The target was a bacterial MPN domain-containing protein.

Target sequence: MLPLQLLPEHDRTIREHGERAFPHECCGFLLGRDRDDGREVVEVAAALNSRGELELHNRFTIEPEAFMRADRAARAAGLDILGFYHSHPDAPSRPSQYDLEHAWPVYSYVIVSVAGGAADELTSWVLRDDRSRFDPQPVAVADRSE

Starting minibinder sequence: HKTEKEKREAREAAEKEAEVTTKILLEKLKNNPGLSKLEKRKIAREFIRLRYLLLAVESAPANVKILEEAIAKV

Computed backbone of the complex, before any changes:
Amino acid sequence: MLPLQLLPEHDRTIREHGERAFPHECCGFLLGRDRDDGREVVEVAAALNSRGELELHNRFTIEPEAFMRADRAARAAGLDILGFYHSHPDAPSRPSQYDLEHAWPVYSYVIVSVAGGAADELTSWVLRDDRSRFDPQPVAVADRSE
Amino acid sequence: HKTEKEKREAREAAEKEAEVTTKILLEKLKNNPGLSKLEKRKIAREFIRLRYLLLAVESAPANVKILEEAIAKV
Repeated sequence: MLPLQLLPEHDRTIREHGERAFPHECCGFLLGRDRDDGREVVEVAAALNSRGELELHNRFTIEPEAFMRADRAARAAGLDILGFYHSHPDAPSRPSQYDLEHAWPVYSYVIVSVAGGAADELTSWVLRDDRSRFDPQPVAVADRSE
Repeated sequence: HKTEKEKREAREAAEKEAEVTTKILLEKLKNNPGLSKLEKRKIAREFIRLRYLLLAVESAPANVKILEEAIAKV
């Protein structure tokens, strides 16, 4: 499976969002482009409700209106929605049964565990086409040496 | 306007429909030897994106203008 490619700032933004939302789940979008060697994330965007407020989800479910606004922003920047992120407060960074039932194939699903209000593990997953289970996706965080 | 129960039921029905149609598309793409894995995933992702956009329009008709603007840029 091709890696999800993050910059250190994306990794930090997702972790900080999970910490700010604790004890609630946070969620948002991964915007970028496909490459032959991975999925390149260019921008991370928090999910907002129809009134422009941060939308707090206790499950991996993105409101259609939030998706539409993120899609508009992505297309205006020449990007695609590659996937989503959300946090698991006081739970492992593994997909839940609820995540399995509500996810789509083809997207990357980043999960950050937030243990006691501190971000811990950040992982990425892709649902199989038959929807039977999530497979782990390697996460590559680019460093400054490049 | 909709009650919370009606919103939830409409969303669940639309998600179920999109799940079924996405499965059919993925099966058709799998049987196409002329497309790479990357091309197949891009096509499937665009299909799911369009389903999400339709859900937004069905849930809140005011979003039709936003969708029309997005289409007009194509």

All structures and effects on binding described here were predicted by computation, and none was measured.

The first variant carried H1M, at the binder's N-terminus, where the histidine had no consistent contact with the target. Predicted affinity was essentially unchanged, and the starting design remained the reference, the best design so far. The variant could not be placed reliably on the target.

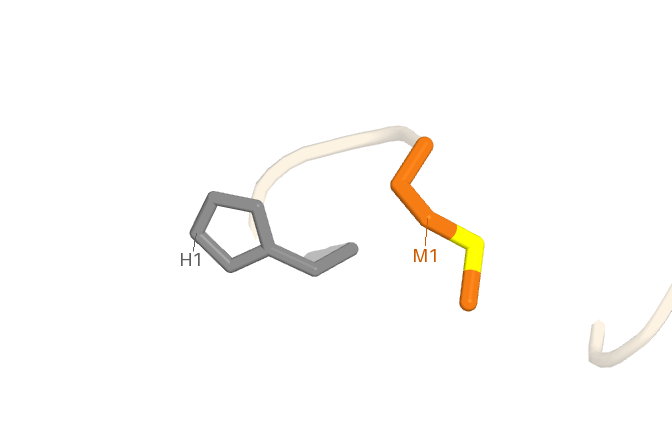
Close-up of H1M, with the old side chain in gray and the new in orange; target residues, otherwise blue, are too distant to appear. The close-ups each come from a single predicted structure, whose polar contacts are dashed; the text counts only contacts that most of the models share.

A18G/R45E/N63I/I66V altered all three binder helices. A18 had rested against target W104, N63 against target M68, and I66 against target M68 and R72. R45 had formed a salt bridge with target D34 and contacted target L82, V106 and Y107. The variant was predicted to bind worse and was dropped. Its binding geometry was uncertain. Placing a carboxylate beside target D34 may have been unfavorable, but the four effects could not be separated.

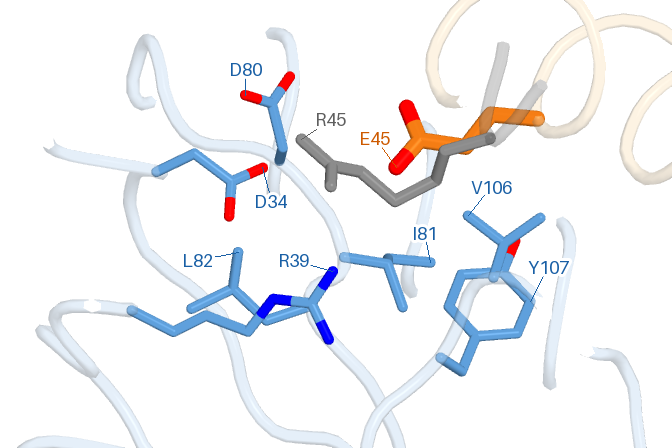
R45E with target D34, R39, L82, V106 and Y107.

E69D shortened an acidic side chain in binder helix 3 that only grazed target R72. Predicted affinity stayed about level, so the reference was kept. No dependable model of the new contacts emerged, though a conservative change at the periphery would plausibly matter little.

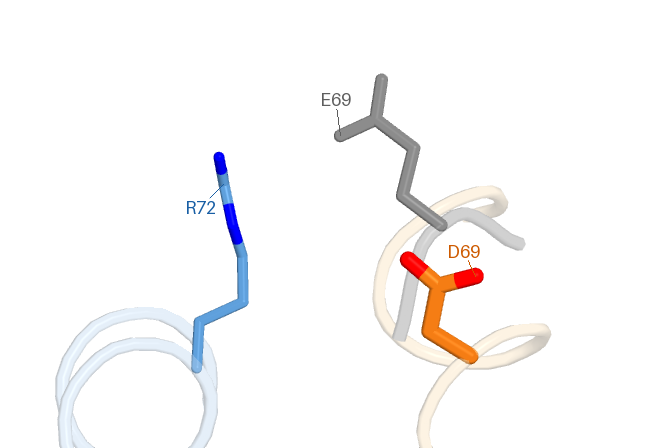
E69D superimposed on the reference pose, beside target R72.

In binder helix 2, R41K replaced an arginine lying near the similarly charged target R39. There was no appreciable predicted gain or loss, and it was not adopted. The lysine's placement was unresolved, but it kept the positive charge, so any repulsion probably persisted.

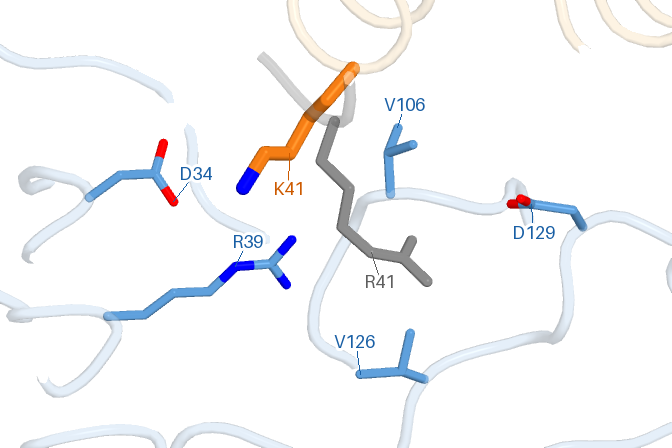
R41K with target D34, R39, V106, V126 and D129.

The next variant combined L26M/R45H/E46W/R49L. Binder L26 had touched target P105 and D129, while R45, E46 and R49 had formed salt bridges with target D34, R75 and D71, respectively. Predicted affinity was lower, and the reference stood. The complex could not be modelled with confidence. Losing three charge pairs at once was a likely cause, although no single replacement could be blamed.

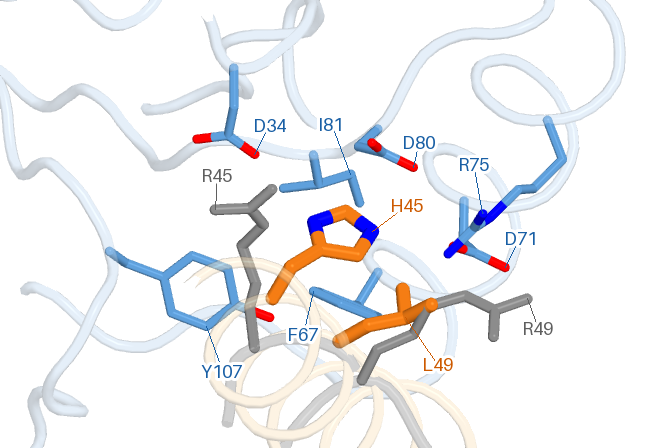
R45H and R49L overlaid on the reference pose, with target D34, F67, D71, R75 and Y107.

I48V removed one carbon from a helix 2 side chain nestled against target W104, V106 and Y107. This gave a predicted gain, and the variant became the reference. Valine kept all three neighbors, and binder Y52 gained a contact with target P64. The smaller residue may have let the helix settle differently while still covering the hydrophobic patch.

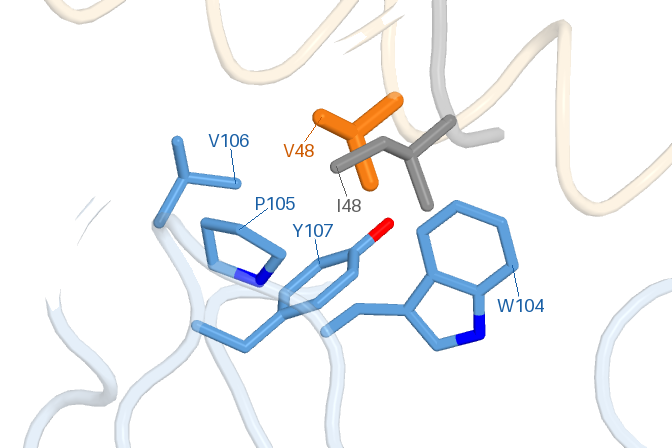
I48V against target W104, P105, V106 and Y107.

K42R/E46P/V48I/L53V changed four positions in binder helix 2. K42 had contacted target D34, E46 had paired with target R75, V48 had lain against target W104, V106 and Y107, and L53 against target F67 and M68. The set was expected to reduce affinity and was discarded. No reliable bound arrangement was obtained. Proline at 46 would remove a salt bridge and could distort the helix, since it lacks a backbone NH, but its effect was not isolated.

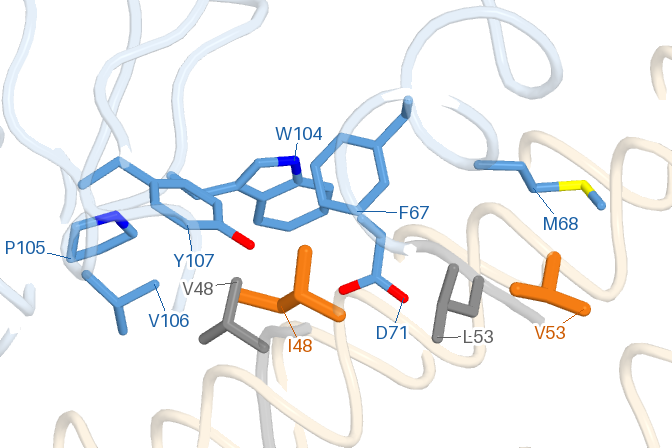
V48I and L53V with target F67, M68, W104, V106 and Y107.

A18Y put a large aromatic residue in binder helix 1, where alanine had touched target W104. Predicted affinity was much higher, and this design, carrying A18Y/I48V, became the reference. The tyrosine itself made no persistent target contact. Instead the binder shifted: R41 reached target V106 and I71 reached target W104, while E19 lost its salt bridge with target R131 and L26 left target P105. The benefit was therefore probably indirect, with the added bulk favoring another orientation.

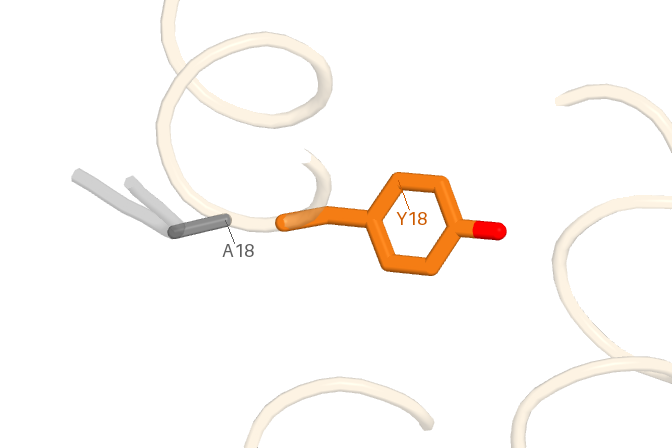
A18Y, with the earlier binder laid onto the new pose and no target residue near enough to draw.

R51Y replaced a helix 2 arginine that lay against target W104 in the new reference. A large predicted loss followed, and arginine was retained. Tyrosine still touched target W104, but binder I71 no longer did, and binder T22 now met it. Binder R11 gained a salt bridge with target E63, and binder K23 came near the like charge of target R131. The flexible, cationic arginine may have suited the tryptophan ring better than a rigid aromatic group did.

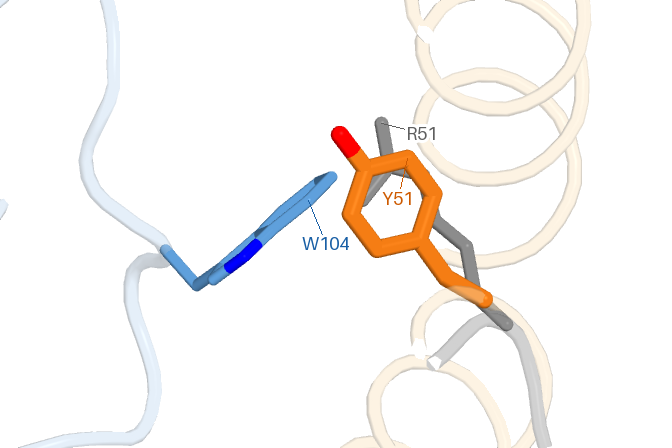
R51Y beside target W104.

L53Y enlarged a binder residue that had contacted target M68. The variant was predicted to bind worse and was set aside. Tyrosine touched target M68, D71 and R72 and hydrogen-bonded to that aspartate. Binder K37 also paired with target D129, and binder A56 reached target E65 and M68. These added contacts did not explain the result, though burying polar groups can cost more than a hydrogen bond returns.

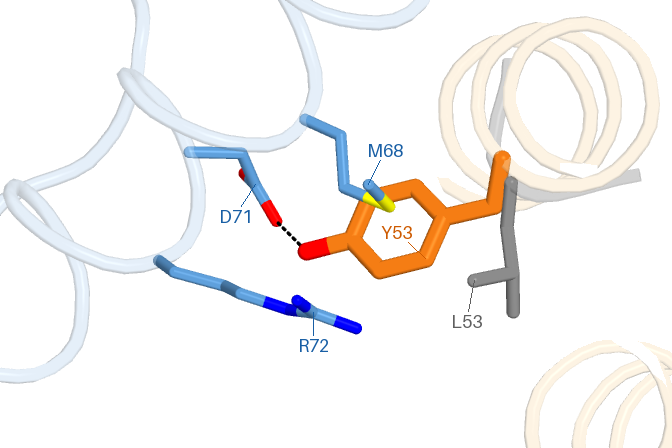
L53Y with target M68, D71 and R72.

In binder helix 3, I71L exchanged a residue touching target W104 for its isomer. Predicted affinity was similar, and the reference was unchanged. Leucine made the same contact, suggesting that the position of the branch mattered little here.

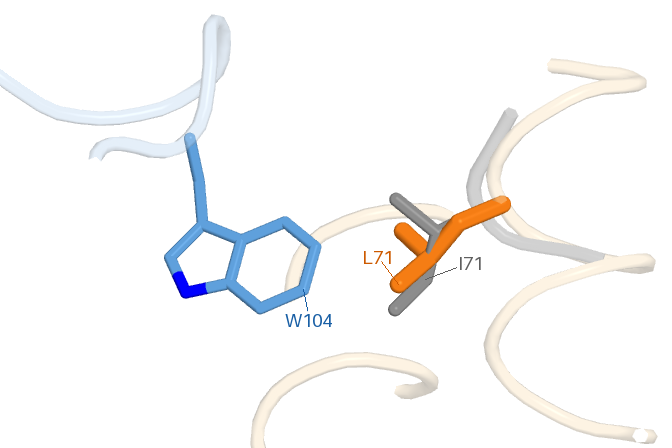
I71L next to target W104.

R49Q shortened and neutralized a binder side chain that had stretched along target F67, D71 and R75, close to the positive charge of the last. Predicted affinity was far lower, so the replacement was rejected. The new contacts could not be assigned reliably. Arginine's reach and its charge near target D71 probably outweighed any repulsion from target R75.

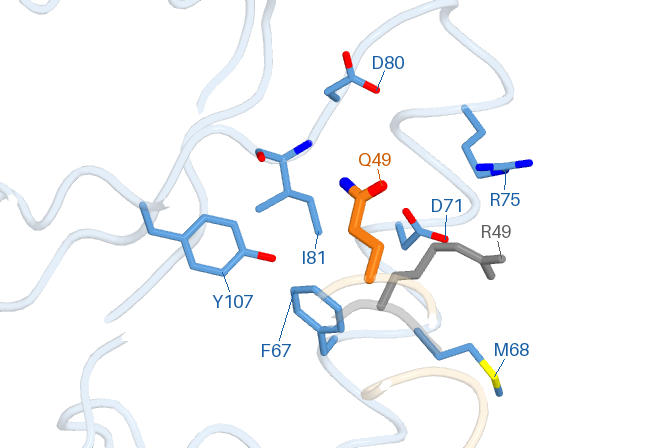
R49Q with target F67, M68, D71 and R75 among its surroundings.

Y18A/V48I/E58G/A60P restored two starting residues and altered the binder loop between helices 2 and 3. Of the four old residues, only V48 had consistently touched the target, at W104 and Y107. The variant was predicted to bind better and became the reference. Isoleucine kept both contacts, and the other three positions still made no lasting ones. Glycine permits unusual backbone angles and proline restricts them, so together they may have favored a turn that positioned the helices well. The contacts alone offered no explanation.

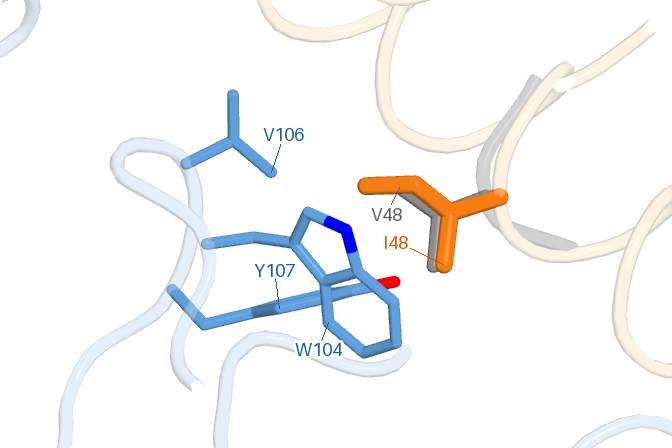
V48I with target W104, V106 and Y107.

Y52E introduced a charge in binder helix 2, where the tyrosine ring had sat among target P64, F67 and W104. The predicted loss was large, and the variant was not kept. Of those neighbors, glutamate retained only F67. Binder R45 lost its hydrogen bond to the backbone of target V106, and new contacts, including a salt bridge from R45 to target D80, did not compensate. A carboxylate was probably a poor match for this nonpolar site.

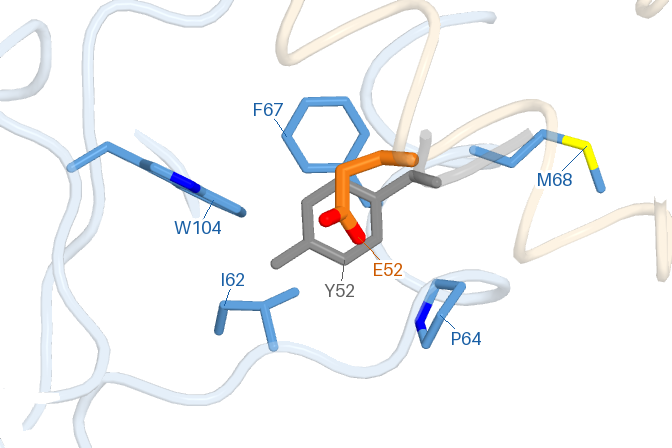
Y52E among target I62, P64, F67, M68 and W104.

R45V removed a binder arginine that, although near target R39, had formed a salt bridge with target D34, hydrogen-bonded to the backbone of target V106 and lain against target V106 and Y107. It was expected to reduce affinity, and the reference was retained. Valine touched only target V106, whose backbone now hydrogen-bonded to binder R41. The short side chain apparently could not replace arginine's combination of charge and reach.

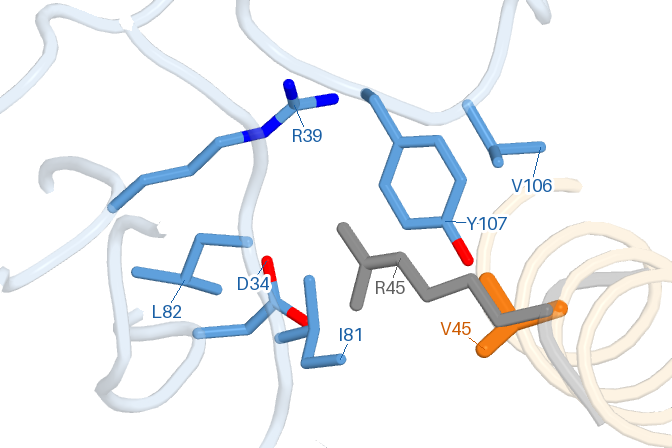
R45V with target D34, R39, V106 and Y107.

Y52T placed a small polar residue where the binder's ring had contacted target P64, F67 and W104. Predicted affinity was lower, and tyrosine stayed. Threonine touched target P64, F67 and M68 but not W104, suggesting that it was too short to span the site.

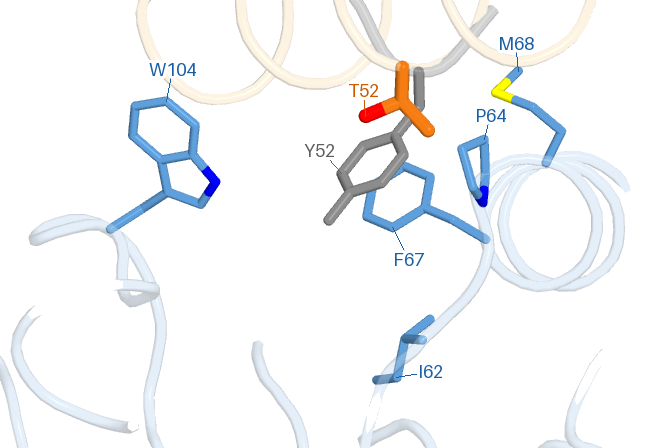
Y52T with target I62, P64, F67, M68 and W104.

Y52F removed only the hydroxyl from the same ring between target P64, F67 and W104. The variant was predicted to bind about as well as the reference, which it did not displace. Phenylalanine preserved all three contacts and added target I62. The ring, rather than the hydroxyl, thus appeared to be what mattered.

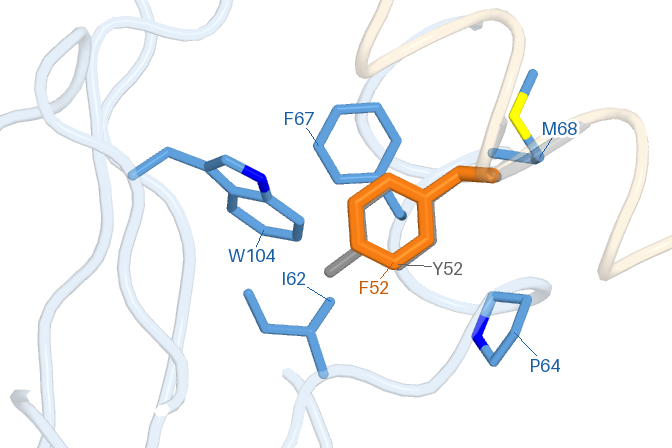
Y52F surrounded by target I62, P64, F67, M68 and W104.

Y52W put a larger ring system in place of the tyrosine contacting target P64, F67 and W104. The result was a predicted loss. Tryptophan met target I62, P64 and F67 but not W104, and binder R45 lost its hydrogen bond to the target V106 backbone. Taken together, the replacements at 52 suggested that the site preferred a single, uncharged six-membered ring.

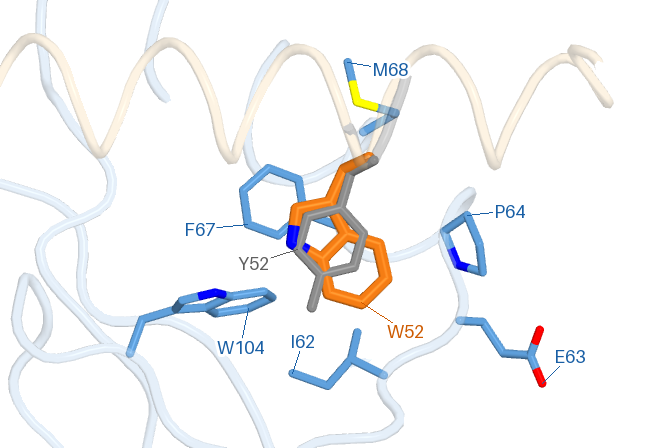
Y52W with target I62, P64, F67, M68 and W104 nearby.

The best design overall was the one produced by Y18A/V48I/E58G/A60P: HKTEKEKREAREAAEKEAEVTTKILLEKLKNNPGLSKLEKRKIAREFIRLRYLLLAVGSPPANVKILEEAIAKV

Its predicted affinity was much higher than that of the starting design, and its interface was modelled with confidence. Because A18Y and I48V had both been reversed, it differed from the start only by E58G/A60P. The net predicted gain therefore belonged to this pair of loop replacements, which presumably acted through the binder's shape and were never tested separately.

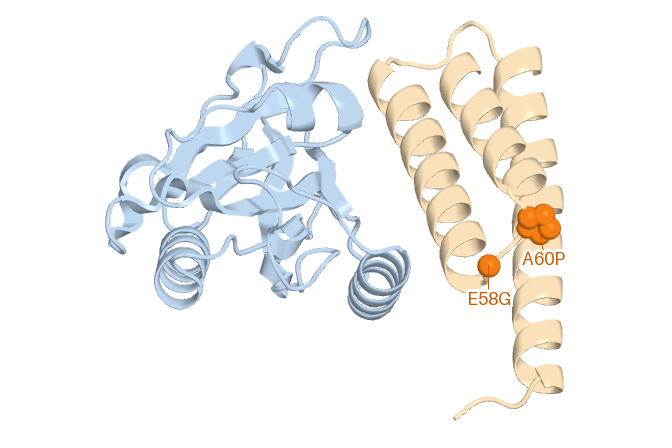
The final complex, with the target in pale blue, the binder in pale orange and side chains that differ from the start as orange spheres.

Overall, the predictions favored a binder whose second helix carried the interface. Its center called for tyrosine or phenylalanine at 52, against target P64, F67 and W104, and a branched aliphatic residue at 48, against target W104 and Y107. Both valine and isoleucine appeared there in improved designs. Leucine at 53 covered target M68, while binder L55 and A56, neither of which was varied, met target P64. Around this core, arginine was favored at 45 for target D34 and the V106 backbone, at 49 for target F67 and D71, and at 51 for target W104. Binder E46 paired with target R75 but was never replaced alone. Away from the interface, the predictions favored glycine at 58 together with proline at 60. They disfavored an acidic, small or oversized residue at 52, tyrosine at 51 or 53, and shorter neutral side chains at 45 or 49.